Biochemist: What surface of the target does the binder cover?

Structural biologist: It covers several strands of 6-carboxy-5,6,7,8-tetrahydropterin synthase from Microbacterium sp. RURRCA19A, plus neighboring loops and helices. All structures and outcomes here are computed, and none is measured.

Biochemist: The target sequence is: MEAKVVRTFKFSAAHSISGLPSGHKCSRLHGHSYRVEVEIAGLVDDVGMVIDFGELQWIQSFLDNTVDHRTLNDVVSVNPTSELLAHWLWGEINQWLAHRPERERIQTLSVTMSESAGTRATYGRDL

The 87-residue minibinder starts as: QNPYYYAFDKAYIDADGERRRMIFFQNRKTGTILMGHIDADDNATLYIRDADGNLTEEDVTVEEVEETFRRLKEEKGVEFQTYDYYR

Each mutant faces the incumbent, the best design so far. What does Phe8→Val/Tyr47→Ser do to the binder?

Structural biologist: Phe8, on the first strand, lies against target Ala14, Leu29, His30 and Gly31; Tyr47, on the fourth, meets target His69. Predicted binding is greatly reduced. No reliable complex emerges, and either lost ring could be responsible.

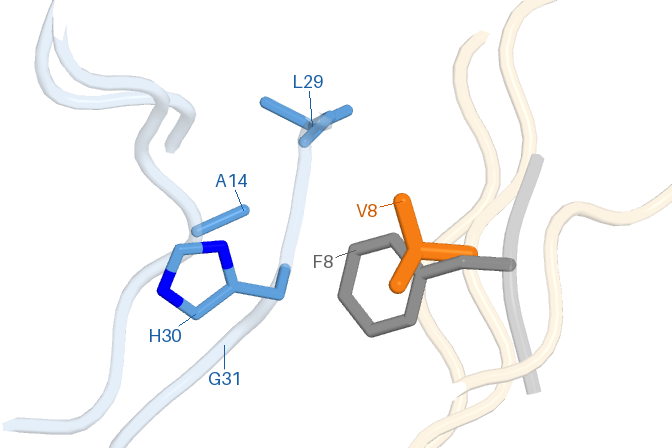
Phe8→Val on the incumbent's pose near Ala14, Leu29, His30 and Gly31, with the old side chain gray, the new orange and target residues blue. Here and below, any dashes link polar atoms that lie close in one sampled model; the text counts only contacts that most of the models share.

Biochemist: And Phe8→Val/Ala15→Lys?

Structural biologist: Besides Phe8, this changes loop residue Ala15, which touches target Ser114. Predicted affinity decreases sharply, leaving the binder's placement uncertain. Valine recurs, but lysine could also be repelled by target Arg35.

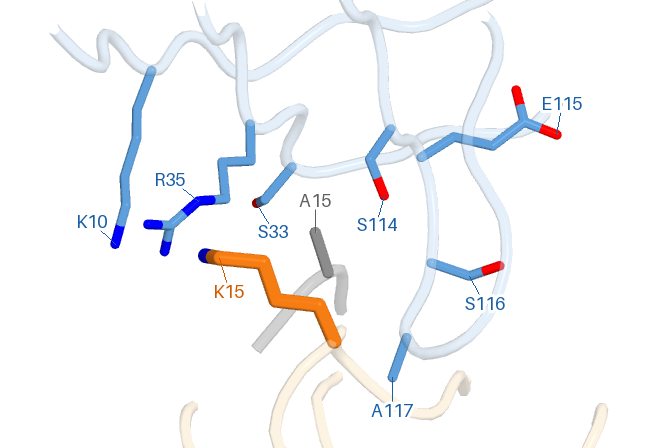
Ala15→Lys on the incumbent's pose, near target Arg35 and Ser114.

Biochemist: What about Met22→Gln/Tyr85→Phe?

Structural biologist: Met22, on the second strand, covers target Gly31 and His32; loop residue Tyr85 meets target Lys25. Predicted binding is much reduced. Without a dependable model, I cannot separate glutamine's polarity from the missing hydroxyl.

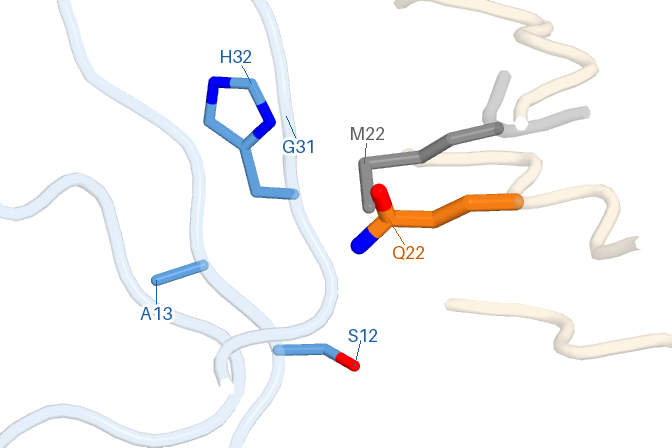
Met22→Gln near target Gly31 and His32.

Biochemist: Asp14→Phe?

Structural biologist: Asp14, on the first strand, forms a backbone-to-backbone hydrogen bond with target Ala117. Predicted affinity decreases steeply, and no credible arrangement remains. Phenylalanine has the same backbone groups, so that contact alone doesn't explain it.

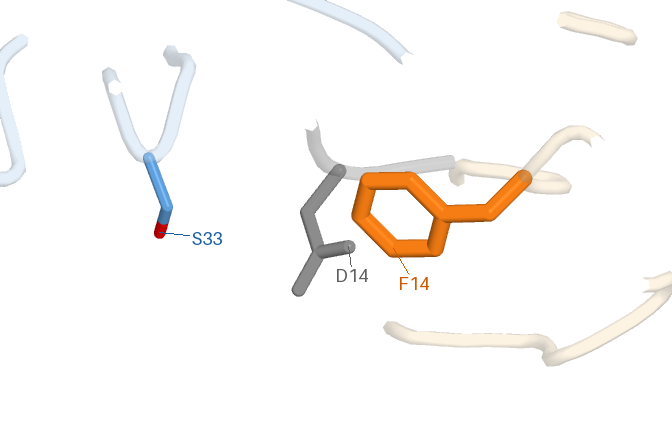
Asp14→Phe on the incumbent's pose, beside target Ser33.

Biochemist: How does Met22→Lys fare?

Structural biologist: It replaces the methionine over target Gly31 and His32. Predicted binding is severely reduced, with no trustworthy docking. That patch probably prefers a nonpolar cover to a charge.

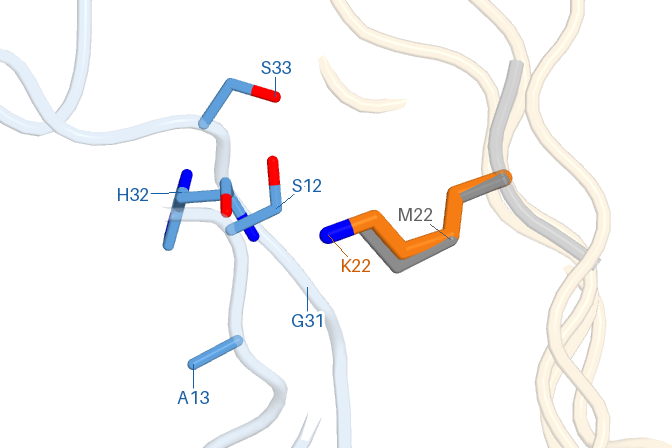
Met22→Lys on the incumbent's pose, near target Gly31 and His32.

Biochemist: And Ala15→Pro?

Structural biologist: The alanine touches only target Ser114. Predicted binding is improved, making this the incumbent. Proline nestles against target Ser33, Tyr34, Arg35, Ser114, Glu115 and Ser116; its ring likely fills the space while stiffening the binder's loop.

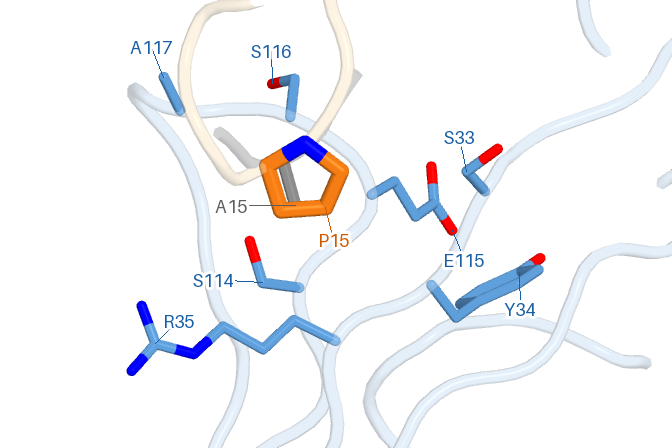
Ala15→Pro among target Ser33 to Arg35 and Ser114 to Ala117.

Biochemist: What happens with Pro15→Met/Phe24→Lys?

Structural biologist: Pro15 makes the contacts just described, and Phe24, on the second strand, rests on target Ala14 and Leu29. Predicted affinity decreases greatly, and the complex is unresolved. A looser loop or a charge on nonpolar surface could each account for it.

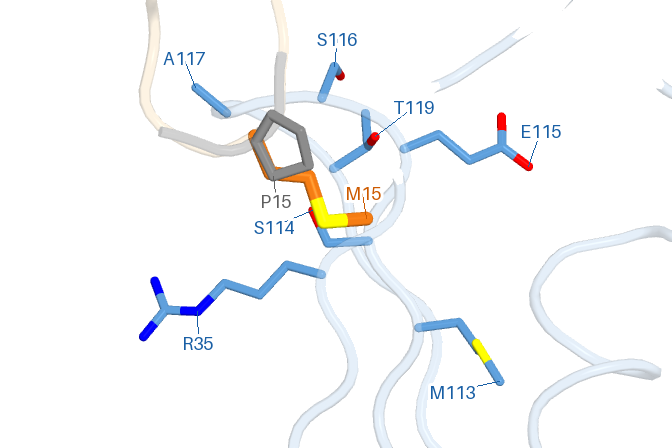
Pro15→Met on the incumbent's pose, near target Arg35 and Ser114 to Ala117.

Biochemist: Phe8→Leu/Asp14→Asn?

Structural biologist: Phe8 covers the target's Leu29 patch, and Asp14 pairs with target Ala117. Predicted binding is heavily reduced, with no convincing placement. Both substitutions look conservative, and neither can be singled out.

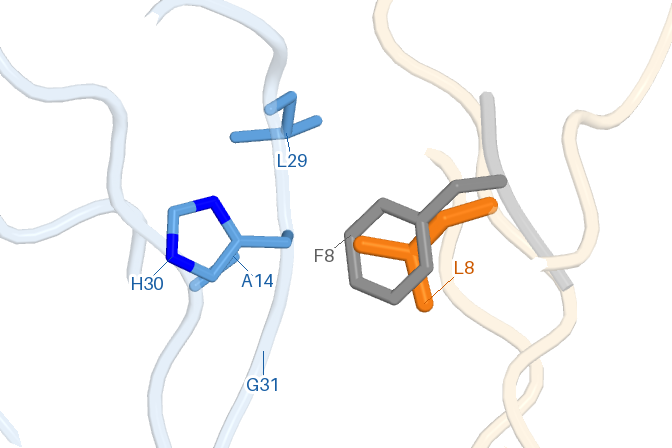
Phe8→Leu near target Ala14, Leu29, His30 and Gly31.

Biochemist: What about Lys10→Arg/Ile33→Phe?

Structural biologist: In the incumbent, first-strand Lys10 hydrogen-bonds to target His32 and the Gly31 backbone; third-strand Ile33 touches target Arg70. Predicted affinity decreases. Arginine keeps Gly31 but trades the His32 bond for contact with His30, while phenylalanine still meets Arg70. Binder Asp14 loses its backbone pairing, so the added bulk may shift the sheet.

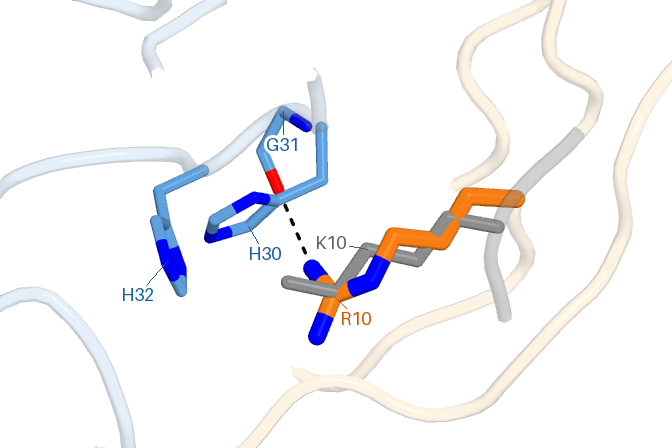
Lys10→Arg beside target His30, Gly31 and His32.

Biochemist: And Phe8→Met alone?

Structural biologist: The ring spans target Ala14, Leu29, His30 and Gly31. Here predicted binding is reduced. Methionine reaches only Leu29 and His30, suggesting that this patch needs a broad, flat side chain, consistent with the valine and leucine mutants.

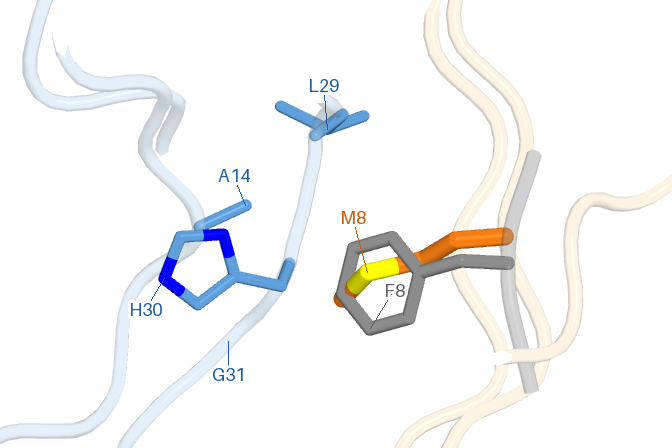
Phe8→Met against target Ala14, Leu29, His30 and Gly31.

Biochemist: Ile13→Leu?

Structural biologist: Ile13, on the first strand, just grazes target Ser116. Predicted affinity decreases. Leucine brushes target Glu115 and Ser116, which explains little, though binder His37 and Arg49 lose hydrogen bonds to target His69. Isoleucine's branching may support the strand better.

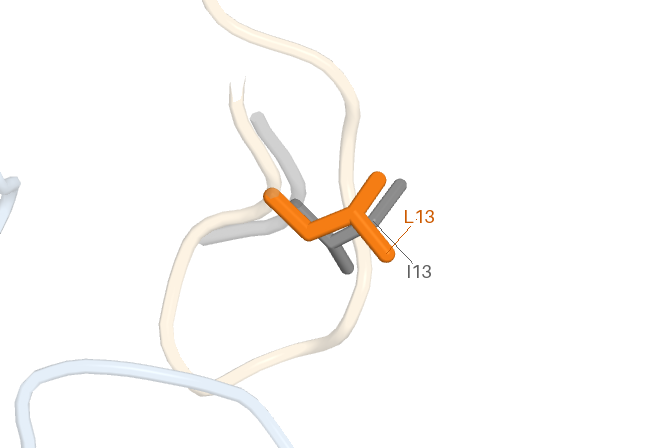
Ile13→Leu, with no target residue close enough to draw.

Biochemist: How about Arg49→Met?

Structural biologist: Arg49, on the fourth strand, hydrogen-bonds to the backbones of target Asp68 and His69, and lies against Arg70 despite their like charges. The substitution reduces predicted binding. Methionine keeps the Arg70 contact but cannot make those bonds, which apparently outweigh the repulsion.

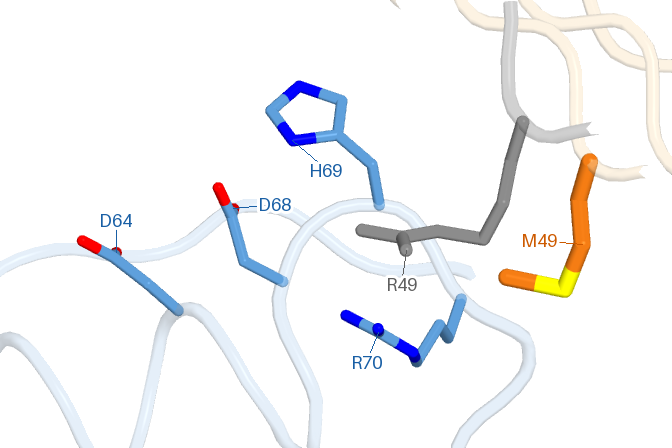
Arg49→Met near target Asp68, His69 and Arg70.

Biochemist: Met35→Phe/His37→Glu?

Structural biologist: Both third-strand residues touch target His69, and His37 hydrogen-bonds to it. Predicted affinity increases, and the pair joins Pro15 in the incumbent. Phe35 adds contact with target Ala13, while Glu37 bonds to target Ser12 and His69. Fuller packing or the carboxylate could be responsible.

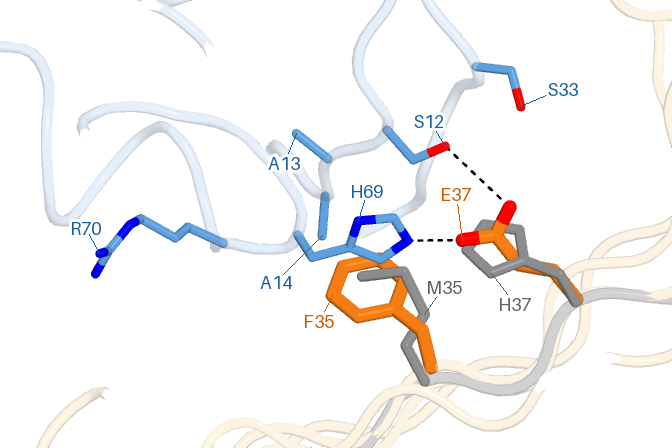
Met35→Phe/His37→Glu near target Ser12, Ala13 and His69.

Biochemist: What does Phe24→His do?

Structural biologist: Phe24 sits on target Ala14 and Leu29. Predicted binding is reduced. Histidine keeps Ala14 but loses Leu29, probably being too small and polar; a nonpolar preference would also fit the earlier lysine mutant.

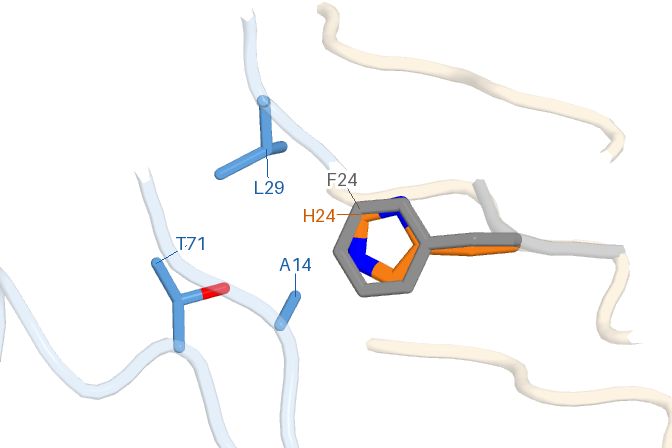
Phe24→His near target Ala14, Leu29 and Thr71.

Biochemist: And Lys10→Gln/Arg20→Asn?

Structural biologist: Binder Lys10 bonds to target Gly31 and His32, while second-strand Arg20 skims target Ser33. Predicted binding is improved, so this becomes the incumbent. Gln10 keeps the Gly31 backbone bond and rests against that residue; Asn20 makes no lasting contact. Binder Ile13 gains a backbone bond to target Ser116, though binder Asp16 loses its salt bridge to target Lys10. Shedding positive charge may help, but neither substitution is isolated.

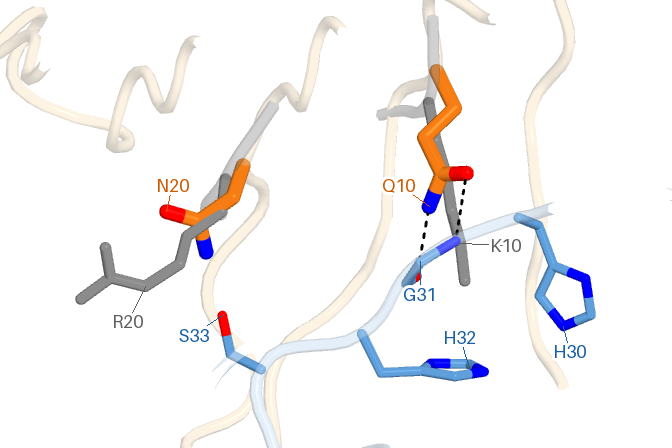
Lys10→Gln/Arg20→Asn near target His30 to Ser33.

Biochemist: What about Asp14→Phe/Phe35→Leu?

Structural biologist: Asp14 pairs with target Ala117, and Phe35 now touches target Ala13, His69 and Arg70. Predicted affinity decreases greatly. Phe14 meets target Ser33 without the Ala117 bond, and Leu35 retains only His69. Binder Ile13 and Pro15 also lose contacts, suggesting that phenylalanine displaces this segment, which could explain its earlier result too.

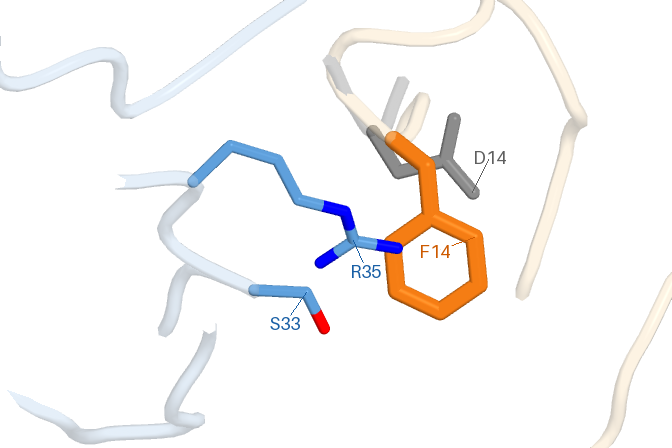
Asp14→Phe near target Ser33 and Arg35.

Biochemist: Which design is best overall?

Structural biologist: The one carrying Lys10→Gln/Ala15→Pro/Arg20→Asn/Met35→Phe/His37→Glu. Its modelled interface is confident, and predicted binding is greatly improved over the start.

Its sequence is: QNPYYYAFDQAYIDPDGERNRMIFFQNRKTGTILFGEIDADDNATLYIRDADGNLTEEDVTVEEVEETFRRLKEEKGVEFQTYDYYR

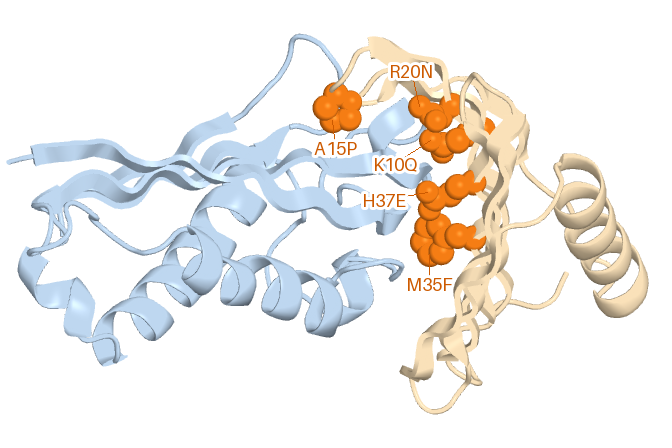
The final complex, with the target pale blue, the binder pale orange and substituted side chains as orange spheres.

Biochemist: So what does this target want?

Structural biologist: The predictions favor binder phenylalanines at 8 and 24 over target Ala14 and Leu29, and methionine at 22 over target Gly31. They favor Ile13, Asp14 and a rigid Pro15 along the target's Ser114 to Ala117 stretch. Around target His69, they favor Arg49's backbone hydrogen bonds and, as a pair, aromatic Phe35 with acidic Glu37. Neutral Gln10 and Asn20 are likewise supported only together. Avoid giving up the phenyl rings at 8 or 24, putting lysine at 22 or a bulky ring at 14, or removing Arg49 merely because it sits near another arginine.